# Tuning a nanobody against CheD

The target is a probable chemoreceptor glutamine deamidase, CheD, from Burkholderiales. The site is a patch of strands and adjoining loops that mixes hydrophobic and charged side chains.

Target sequence: MPYSHAAQAGPCELLLQPGDYFVGGGGCRVRTLLGSCVSIVLWDPLRRIGAMSHFLLARRPAGCRQPSARYADDALALMATRLGALGVDLRRCEARIFGGADMFGRPPRAGLPRIGLENGECARQLLSERGIAVHGEHLFGSAYRVIVFEPGSGAVWLRHGGAGLVH

Starting nanobody: QVQLAESGGGLVQPGGSLRLSCSASGGISGILDMGWYRQAPGKQRELVASIAVEYPDYTNYADSVKGRFTISRDNVEKRVYLEMNNLKPEDTAVYYCNAFAISKEYWGQGTQVTVSS

Co-folded model of the target and the binder:
Amino acid sequence: MPYSHAAQAGPCELLLQPGDYFVGGGGCRVRTLLGSCVSIVLWDPLRRIGAMSHFLLARRPAGCRQPSARYADDALALMATRLGALGVDLRRCEARIFGGADMFGRPPRAGLPRIGLENGECARQLLSERGIAVHGEHLFGSAYRVIVFEPGSGAVWLRHGGAGLVH
Amino acid sequence: QVQLAESGGGLVQPGGSLRLSCSASGGISGILDMGWYRQAPGKQRELVASIAVEYPDYTNYADSVKGRFTISRDNVEKRVYLEMNNLKPEDTAVYYCNAFAISKEYWGQGTQVTVSS
Repeated sequence: MPYSHAAQAGPCELLLQPGDYFVGGGGCRVRTLLGSCVSIVLWDPLRRIGAMSHFLLARRPAGCRQPSARYADDALALMATRLGALGVDLRRCEARIFGGADMFGRPPRAGLPRIGLENGECARQLLSERGIAVHGEHLFGSAYRVIVFEPGSGAVWLRHGGAGLVH
Repeated sequence: QVQLAESGGGLVQPGGSLRLSCSASGGISGILDMGWYRQAPGKQRELVASIAVEYPDYTNYADSVKGRFTISRDNVEKRVYLEMNNLKPEDTAVYYCNAFAISKEYWGQGTQVTVSS
């Protein structure tokens, strides 16, 4: 059964756990906390419906065949399917990307991509490949982020390391 | 609505230590992070340290206090502490507790810290 914003009608506040995603409309505020993980927020201003992810890694491990919103490409695909079932044209959506911090300060010369960097770059690439316009980013750095998304209005609040920003 | 109460400020000599405490009451289940800001006379308010509430100890510090100040929280009682060591005259300021809950900031009344001048 496709997820419907009618099941979340009325005031609600949701914490999006790592590996979860949300699709829905008004009456909800969806929040998450990001270290090296990344959140893609999609919003359709016409229908006032949005989606939000909290993925941990850019892609599934080799041999894993089951899609999971823990992975960037799967999270975006799952959100796209649910939004499409609600009549949303993704190319009309406004996207925002948050997260990808390096909380523990590894040297940039390590030769391997850091998880936060890989996640943020993957989110950019996936959105570009689908032709979804990115209206804002707050990526990388060394501090955690708190995100609050209100799908009914499209508003996003960002706190970066305890410093408040209002969308 | 969240209410914040600070304690622990005072007068201390350079090199000394203080511990600030902040307790939150009211609608505390929605608090996402807490922290400390400070404002010296004639200066803008600046972040000192912050800590996320719902995940393992994600913290952030201003560069000027790293290694000297430690933020921590009591997991049971939405209470935040700032341990301030090796205090310097430059740390003299009013220290404000801060919390972010949902889409709104809350501020305490402030507690004065004076490092003897």

Numbering is sequential along each chain and follows no antibody scheme. All structures and binding changes come from a prediction model's assessment of each variant's interface, not from measurement.

## 1. L32Y

With L32Y in CDR1, the nanobody is predicted to bind more tightly. Leucine rests against the target's Arg31 and Val146. Tyrosine keeps both, reaches Val148 and Glu13, and hydrogen bonds to the latter. That extra reach probably outweighs binder Ile102 losing its packing against Glu13 and Arg29. The mutation is carried forward.

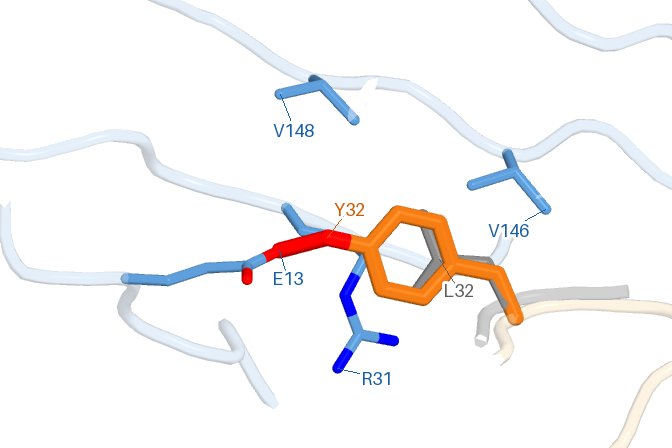
L32Y, with the old side chain gray, the new one orange, and target Glu13, Arg31, Val146 and Val148 blue. Here and below, any dashes link polar atoms that lie close in one sampled model; the description keeps to bonds found in a majority of the models.

## 2. Y32I and Y55F

Combining Y32I with Y55F makes predicted affinity fall sharply, so neither is kept. Isoleucine retains target Arg31 and Val146 but loses Val148 and the Glu13 hydrogen bond. In CDR2, either ring at position 55 lies against target Leu33. The contacts point toward position 32, though the pair does not isolate it.

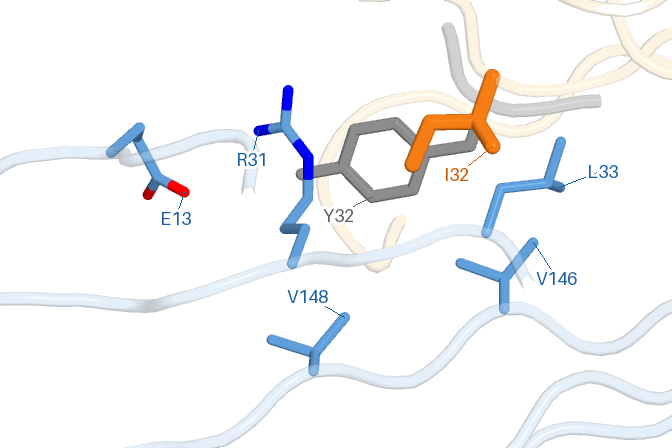
Y32I beside target Glu13, Arg31, Val146 and Val148.

## 3. Y32W and D33S

Y32W with D33S is predicted to be very harmful and is dropped. In the best design so far, Tyr32 hydrogen bonds to target Glu13, while its CDR1 neighbor Asp33 hydrogen bonds to Tyr144 and forms a salt bridge with Arg159. Tryptophan adds bulk and serine removes the charge. Either could matter, but the variant cannot be placed reliably, so its contacts are unknown.

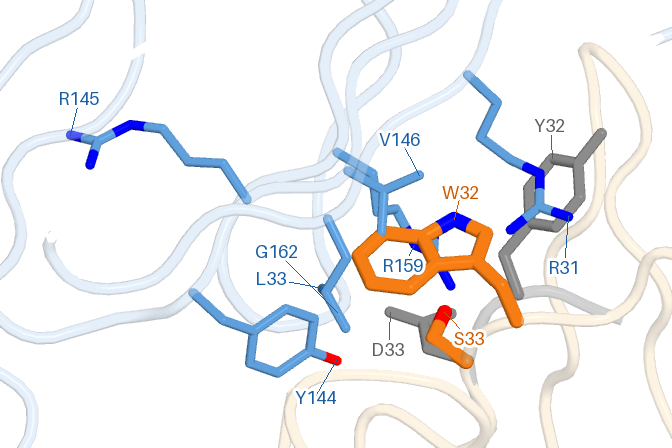
Y32W and D33S laid onto the earlier pose, near target Arg31, Tyr144 and Arg159.

## 4. A52I and E54P

The modelled interface deteriorates badly with A52I and E54P in CDR2, and both are discarded. Ala52 sits against target Leu33 and Tyr144, and Glu54 touches Leu15 while pairing with Arg31. No trustworthy pose emerges for the variant. Isoleucine may crowd its neighbors, while proline cannot form the salt bridge and may bend the loop.

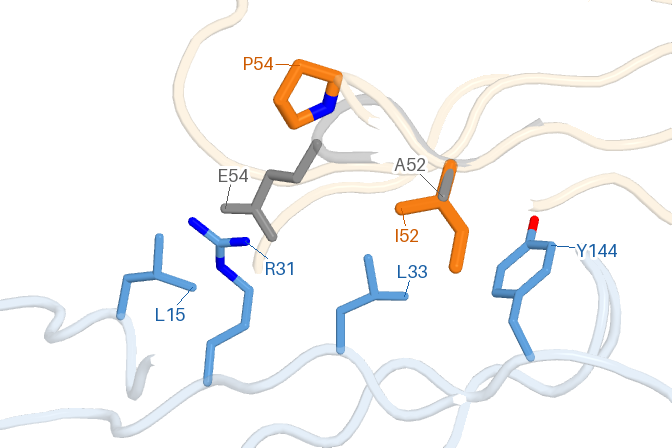
A52I and E54P on the earlier pose, with target Leu15, Arg31, Leu33 and Tyr144.

## 5. D33R and S103Y

Predicted affinity drops steeply with D33R and S103Y, leaving the best design so far unchanged. Arginine puts a positive charge where Asp33 pairs with target Arg159, so repulsion is plausible. In CDR3, tyrosine may also be too large for the spot where Ser103 meets target Trp157. The variant's placement is too uncertain to check either idea.

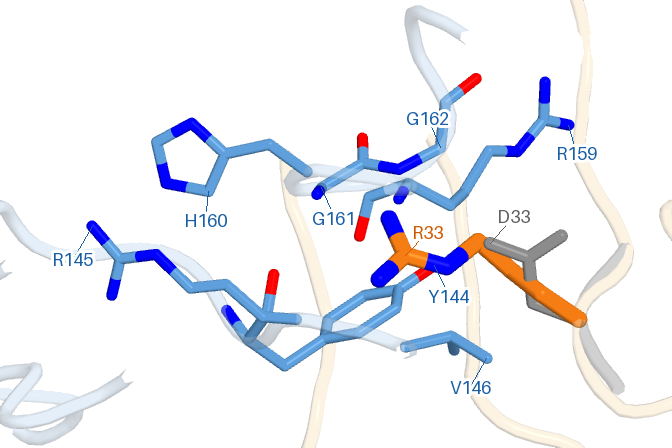
D33R overlaid on the earlier pose, near target Tyr144 and Arg159.

## 6. A52P and I102F

A52P with I102F is predicted to be helpful, and both are carried forward. Proline touches target Leu33 and Tyr144 just as alanine does, and CDR3 position 102 only grazes target Arg29 before and after. These contacts do not explain the gain. Proline might steady CDR2 in a suitable shape, but neither mutation can take the credit alone.

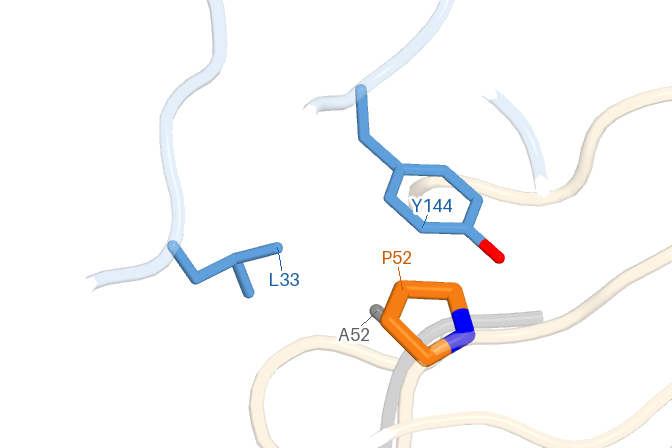
A52P next to target Leu33 and Tyr144.

## 7. Y32L and D33N

The design with Y32L and D33N is predicted to bind far more weakly and is set aside. Leucine lacks the hydroxyl that Tyr32 offers target Glu13. Asparagine keeps roughly the shape of Asp33, but not the charge that pairs with target Arg159. Losing these polar links may be the cause, although there is no dependable pose to inspect.

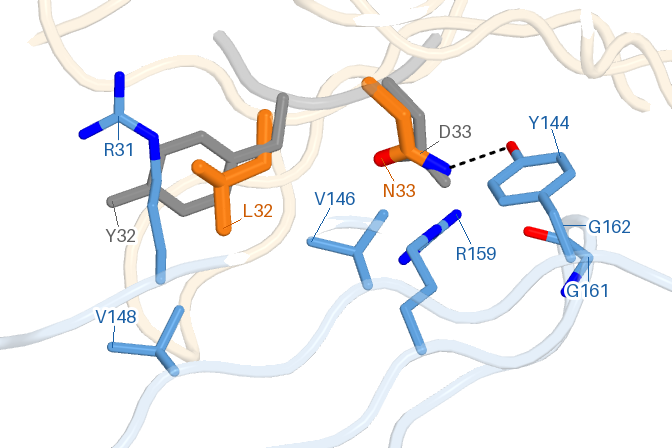
Y32L and D33N among target Arg31, Tyr144, Val146 and Arg159.

## 8. G30S and V53T

With G30S in CDR1 and V53T in CDR2, the modelled interface improves, making this the best design so far. Neither original residue has a consistent target contact. Ser30 now brushes target Glu13, while Thr53 still has no steady partner. Elsewhere, framework Tyr37 gains a hydrogen bond to the backbone of target Gly164, so the benefit may come indirectly, through how the nanobody sits.

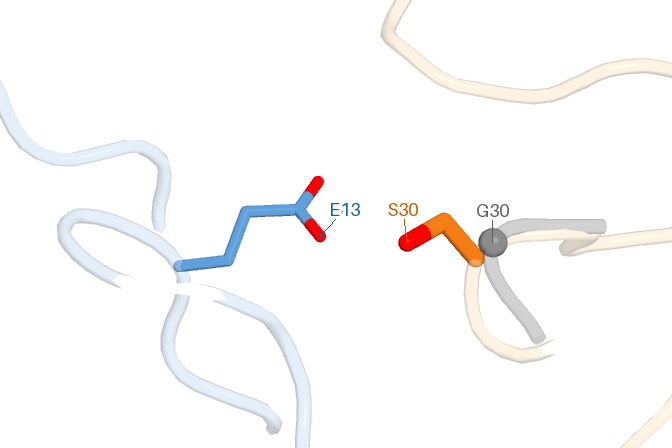
G30S near target Glu13.

## 9. Y32I and N98D

Y32I plus N98D is predicted to be strongly harmful and is not retained. In CDR3, Asp98 turns a hydrogen bond with target Arg159 into a salt bridge. However, Ile32 gives up target Glu13 and Val148, binder Phe100 loses Val146 and Val148, and Tyr37 loses its bond to Gly164. The new charge pair apparently cannot offset these losses, and its own effect is unknown.

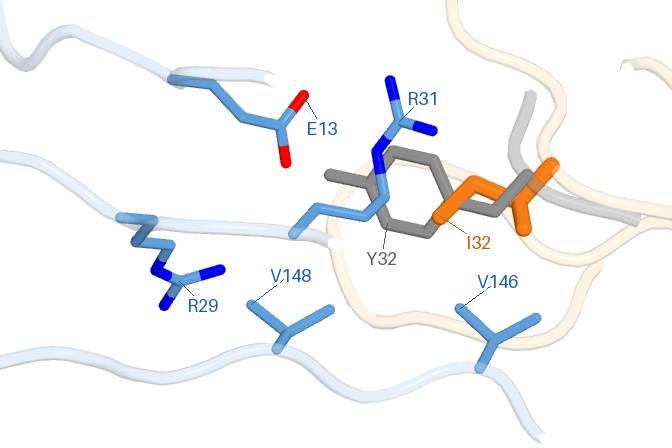
Y32I with target Glu13, Arg29, Arg31, Val146 and Val148.

## 10. S50M

S50M alone makes predicted affinity fall a long way, so serine stays. This CDR2 serine nestles against target Tyr144 and hydrogen bonds to both that residue and the Gly161 backbone. Methionine trades all of this for a contact with Gly162, and framework Leu47 loses its packing on target Ala163. The spot seems to need a small, polar side chain.

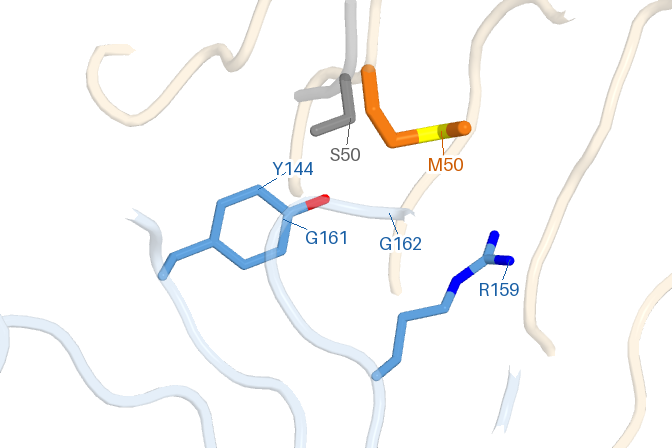
S50M beside target Tyr144, Gly161 and Gly162.

## 11. D33S and F100N

Pairing D33S with F100N gives much weaker predicted binding, and the pair is dropped. Phe100 in CDR3 normally covers target Val146, Val148, Arg159 and Leu165, a largely hydrophobic surface that asparagine should suit poorly. Ser33 also removes a negative charge facing Arg159. Both explanations are inferences, since the variant has no convincing bound position.

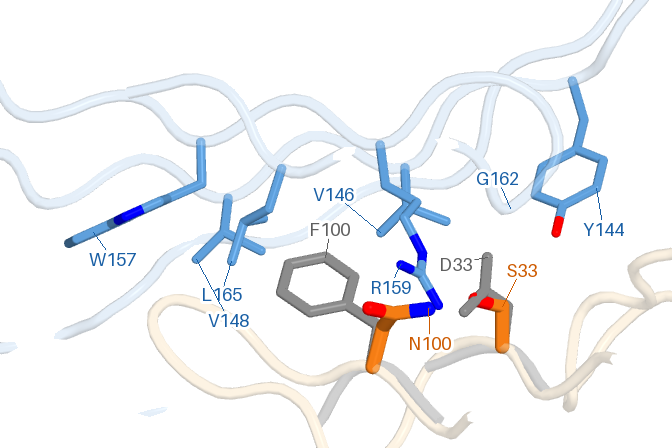
F100N and D33S on the earlier pose, with target Tyr144, Val146, Val148, Arg159 and Leu165.

## 12. Y32F and F102I

Predicted affinity falls with Y32F and F102I, so neither is adopted. Phe32 still lies against target Arg31, Val146 and Val148, but has no hydroxyl for Glu13. Position 102 remains at the edge of target Arg29. Framework Tyr37 loses its bond to target Gly164, and Leu47 loses Gly162 and Ala163. The missing hydroxyl is a reasonable suspect, but undoing I102F may contribute.

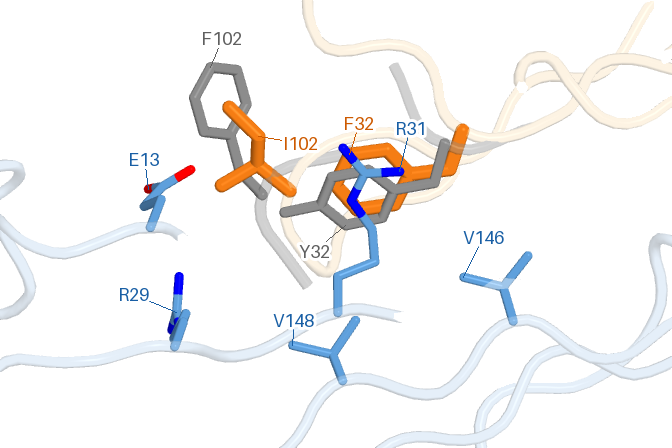
Y32F and F102I near target Glu13, Arg29, Arg31, Val146 and Val148.

## 13. Y32L and Y55N

Y32L with Y55N is predicted to be about harmless, and the best design so far stands. Leu32 loses target Glu13 and Val148, and Asn55 only skims Leu33. Binder Asp33, Tyr37 and Leu47 also give up some contact, while Glu54 picks up packing on Leu33. That may compensate, but the contacts do not fully explain the tie. Tyr32 is evidently replaceable in this combination.

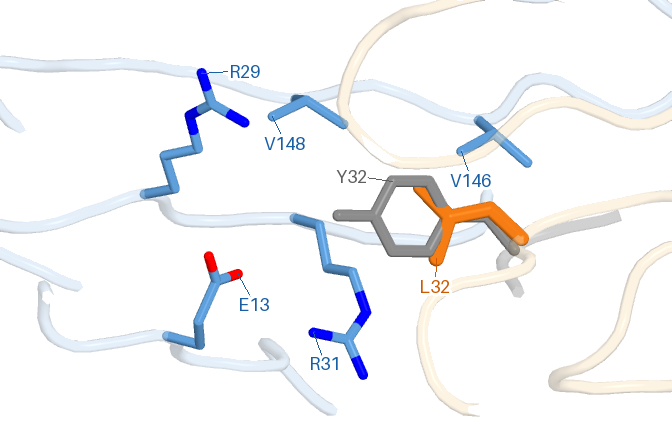
Y32L alongside target Glu13, Arg31, Val146 and Val148.

## 14. I51E and Y55E

The modelled interface deteriorates severely with I51E and Y55E in CDR2, and both are rejected. Position 51 still grazes target Tyr144 and position 55 still meets Leu33, though binder Leu47 loses Ala163. So little change hardly explains the result. Placing a charge against leucine may be costly, as may replacing an isoleucine that could support the nanobody's own fold.

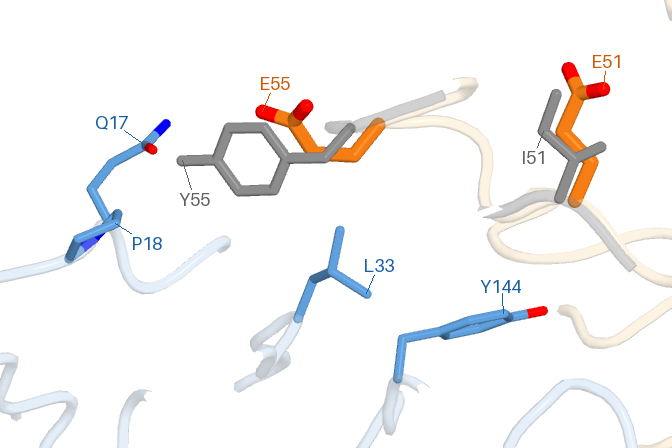
Y55E and I51E with target Gln17, Pro18, Leu33 and Tyr144.

## 15. F100M and F102L

F100M and F102L together are predicted to weaken binding greatly and are not kept. Phe100 spans target Val146, Val148, Arg159 and Leu165, whereas Phe102 scarcely reaches Arg29. Flexible methionine may be a poor substitute for a flat ring, but the variant has no reliable pose and the two effects cannot be separated.

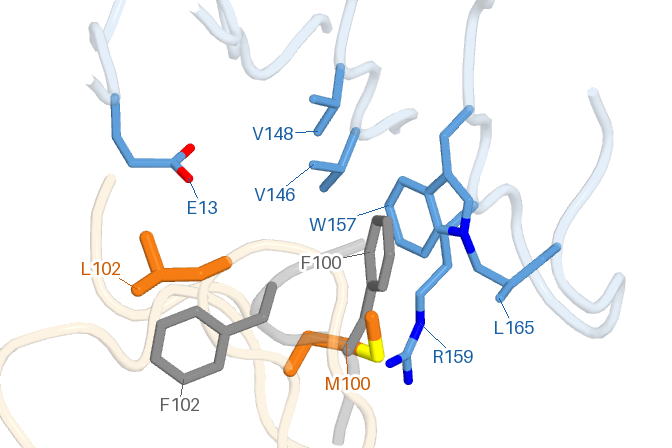
F100M and F102L near target Val146, Val148, Trp157, Arg159 and Leu165.

## The best design and what CheD wants

Design 8 is the best overall, carrying G30S, L32Y, A52P, V53T and I102F. Its interface is confidently modelled, and it is predicted to bind much more tightly than the start.

Final sequence: QVQLAESGGGLVQPGGSLRLSCSASGGISSIYDMGWYRQAPGKQRELVASIPTEYPDYTNYADSVKGRFTISRDNVEKRVYLEMNNLKPEDTAVYYCNAFAFSKEYWGQGTQVTVSS

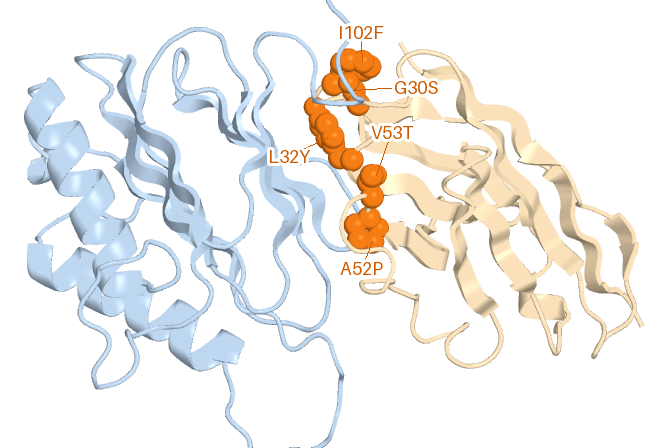
The final complex, with CheD pale blue, the nanobody pale orange and the changed side chains as orange spheres.

The predictions favor a polar center facing target Tyr144, Arg159 and the Gly161 backbone, with aspartate at binder position 33 and a small hydrogen-bonding residue at 50. Binder Asn98 and Glu105 also engage Arg159, while framework Tyr37, Leu47 and Asn60 hold the target loop from Gly161 to Gly164. Every design that replaces Asp33 fares much worse, although each carries a second mutation.

Over target Val146 and Val148, the predictions favor aromatic rings: phenylalanine at binder position 100 and tyrosine at 32, where the hydroxyl also reaches Glu13. Leucine at 32 does tie when paired with Asn55. Around target Leu33, the favored CDR2 offers a compact Pro52 with Tyr55 and Tyr58, while Glu54 pairs with target Arg31.

The clearest thing to avoid is a long hydrophobic side chain at binder position 50. With less certainty, because the mutations come in pairs, the predictions also argue against removing or reversing the charge at 33, losing the ring at 100, combining Ile52 with Pro54, and placing glutamates at 51 and 55.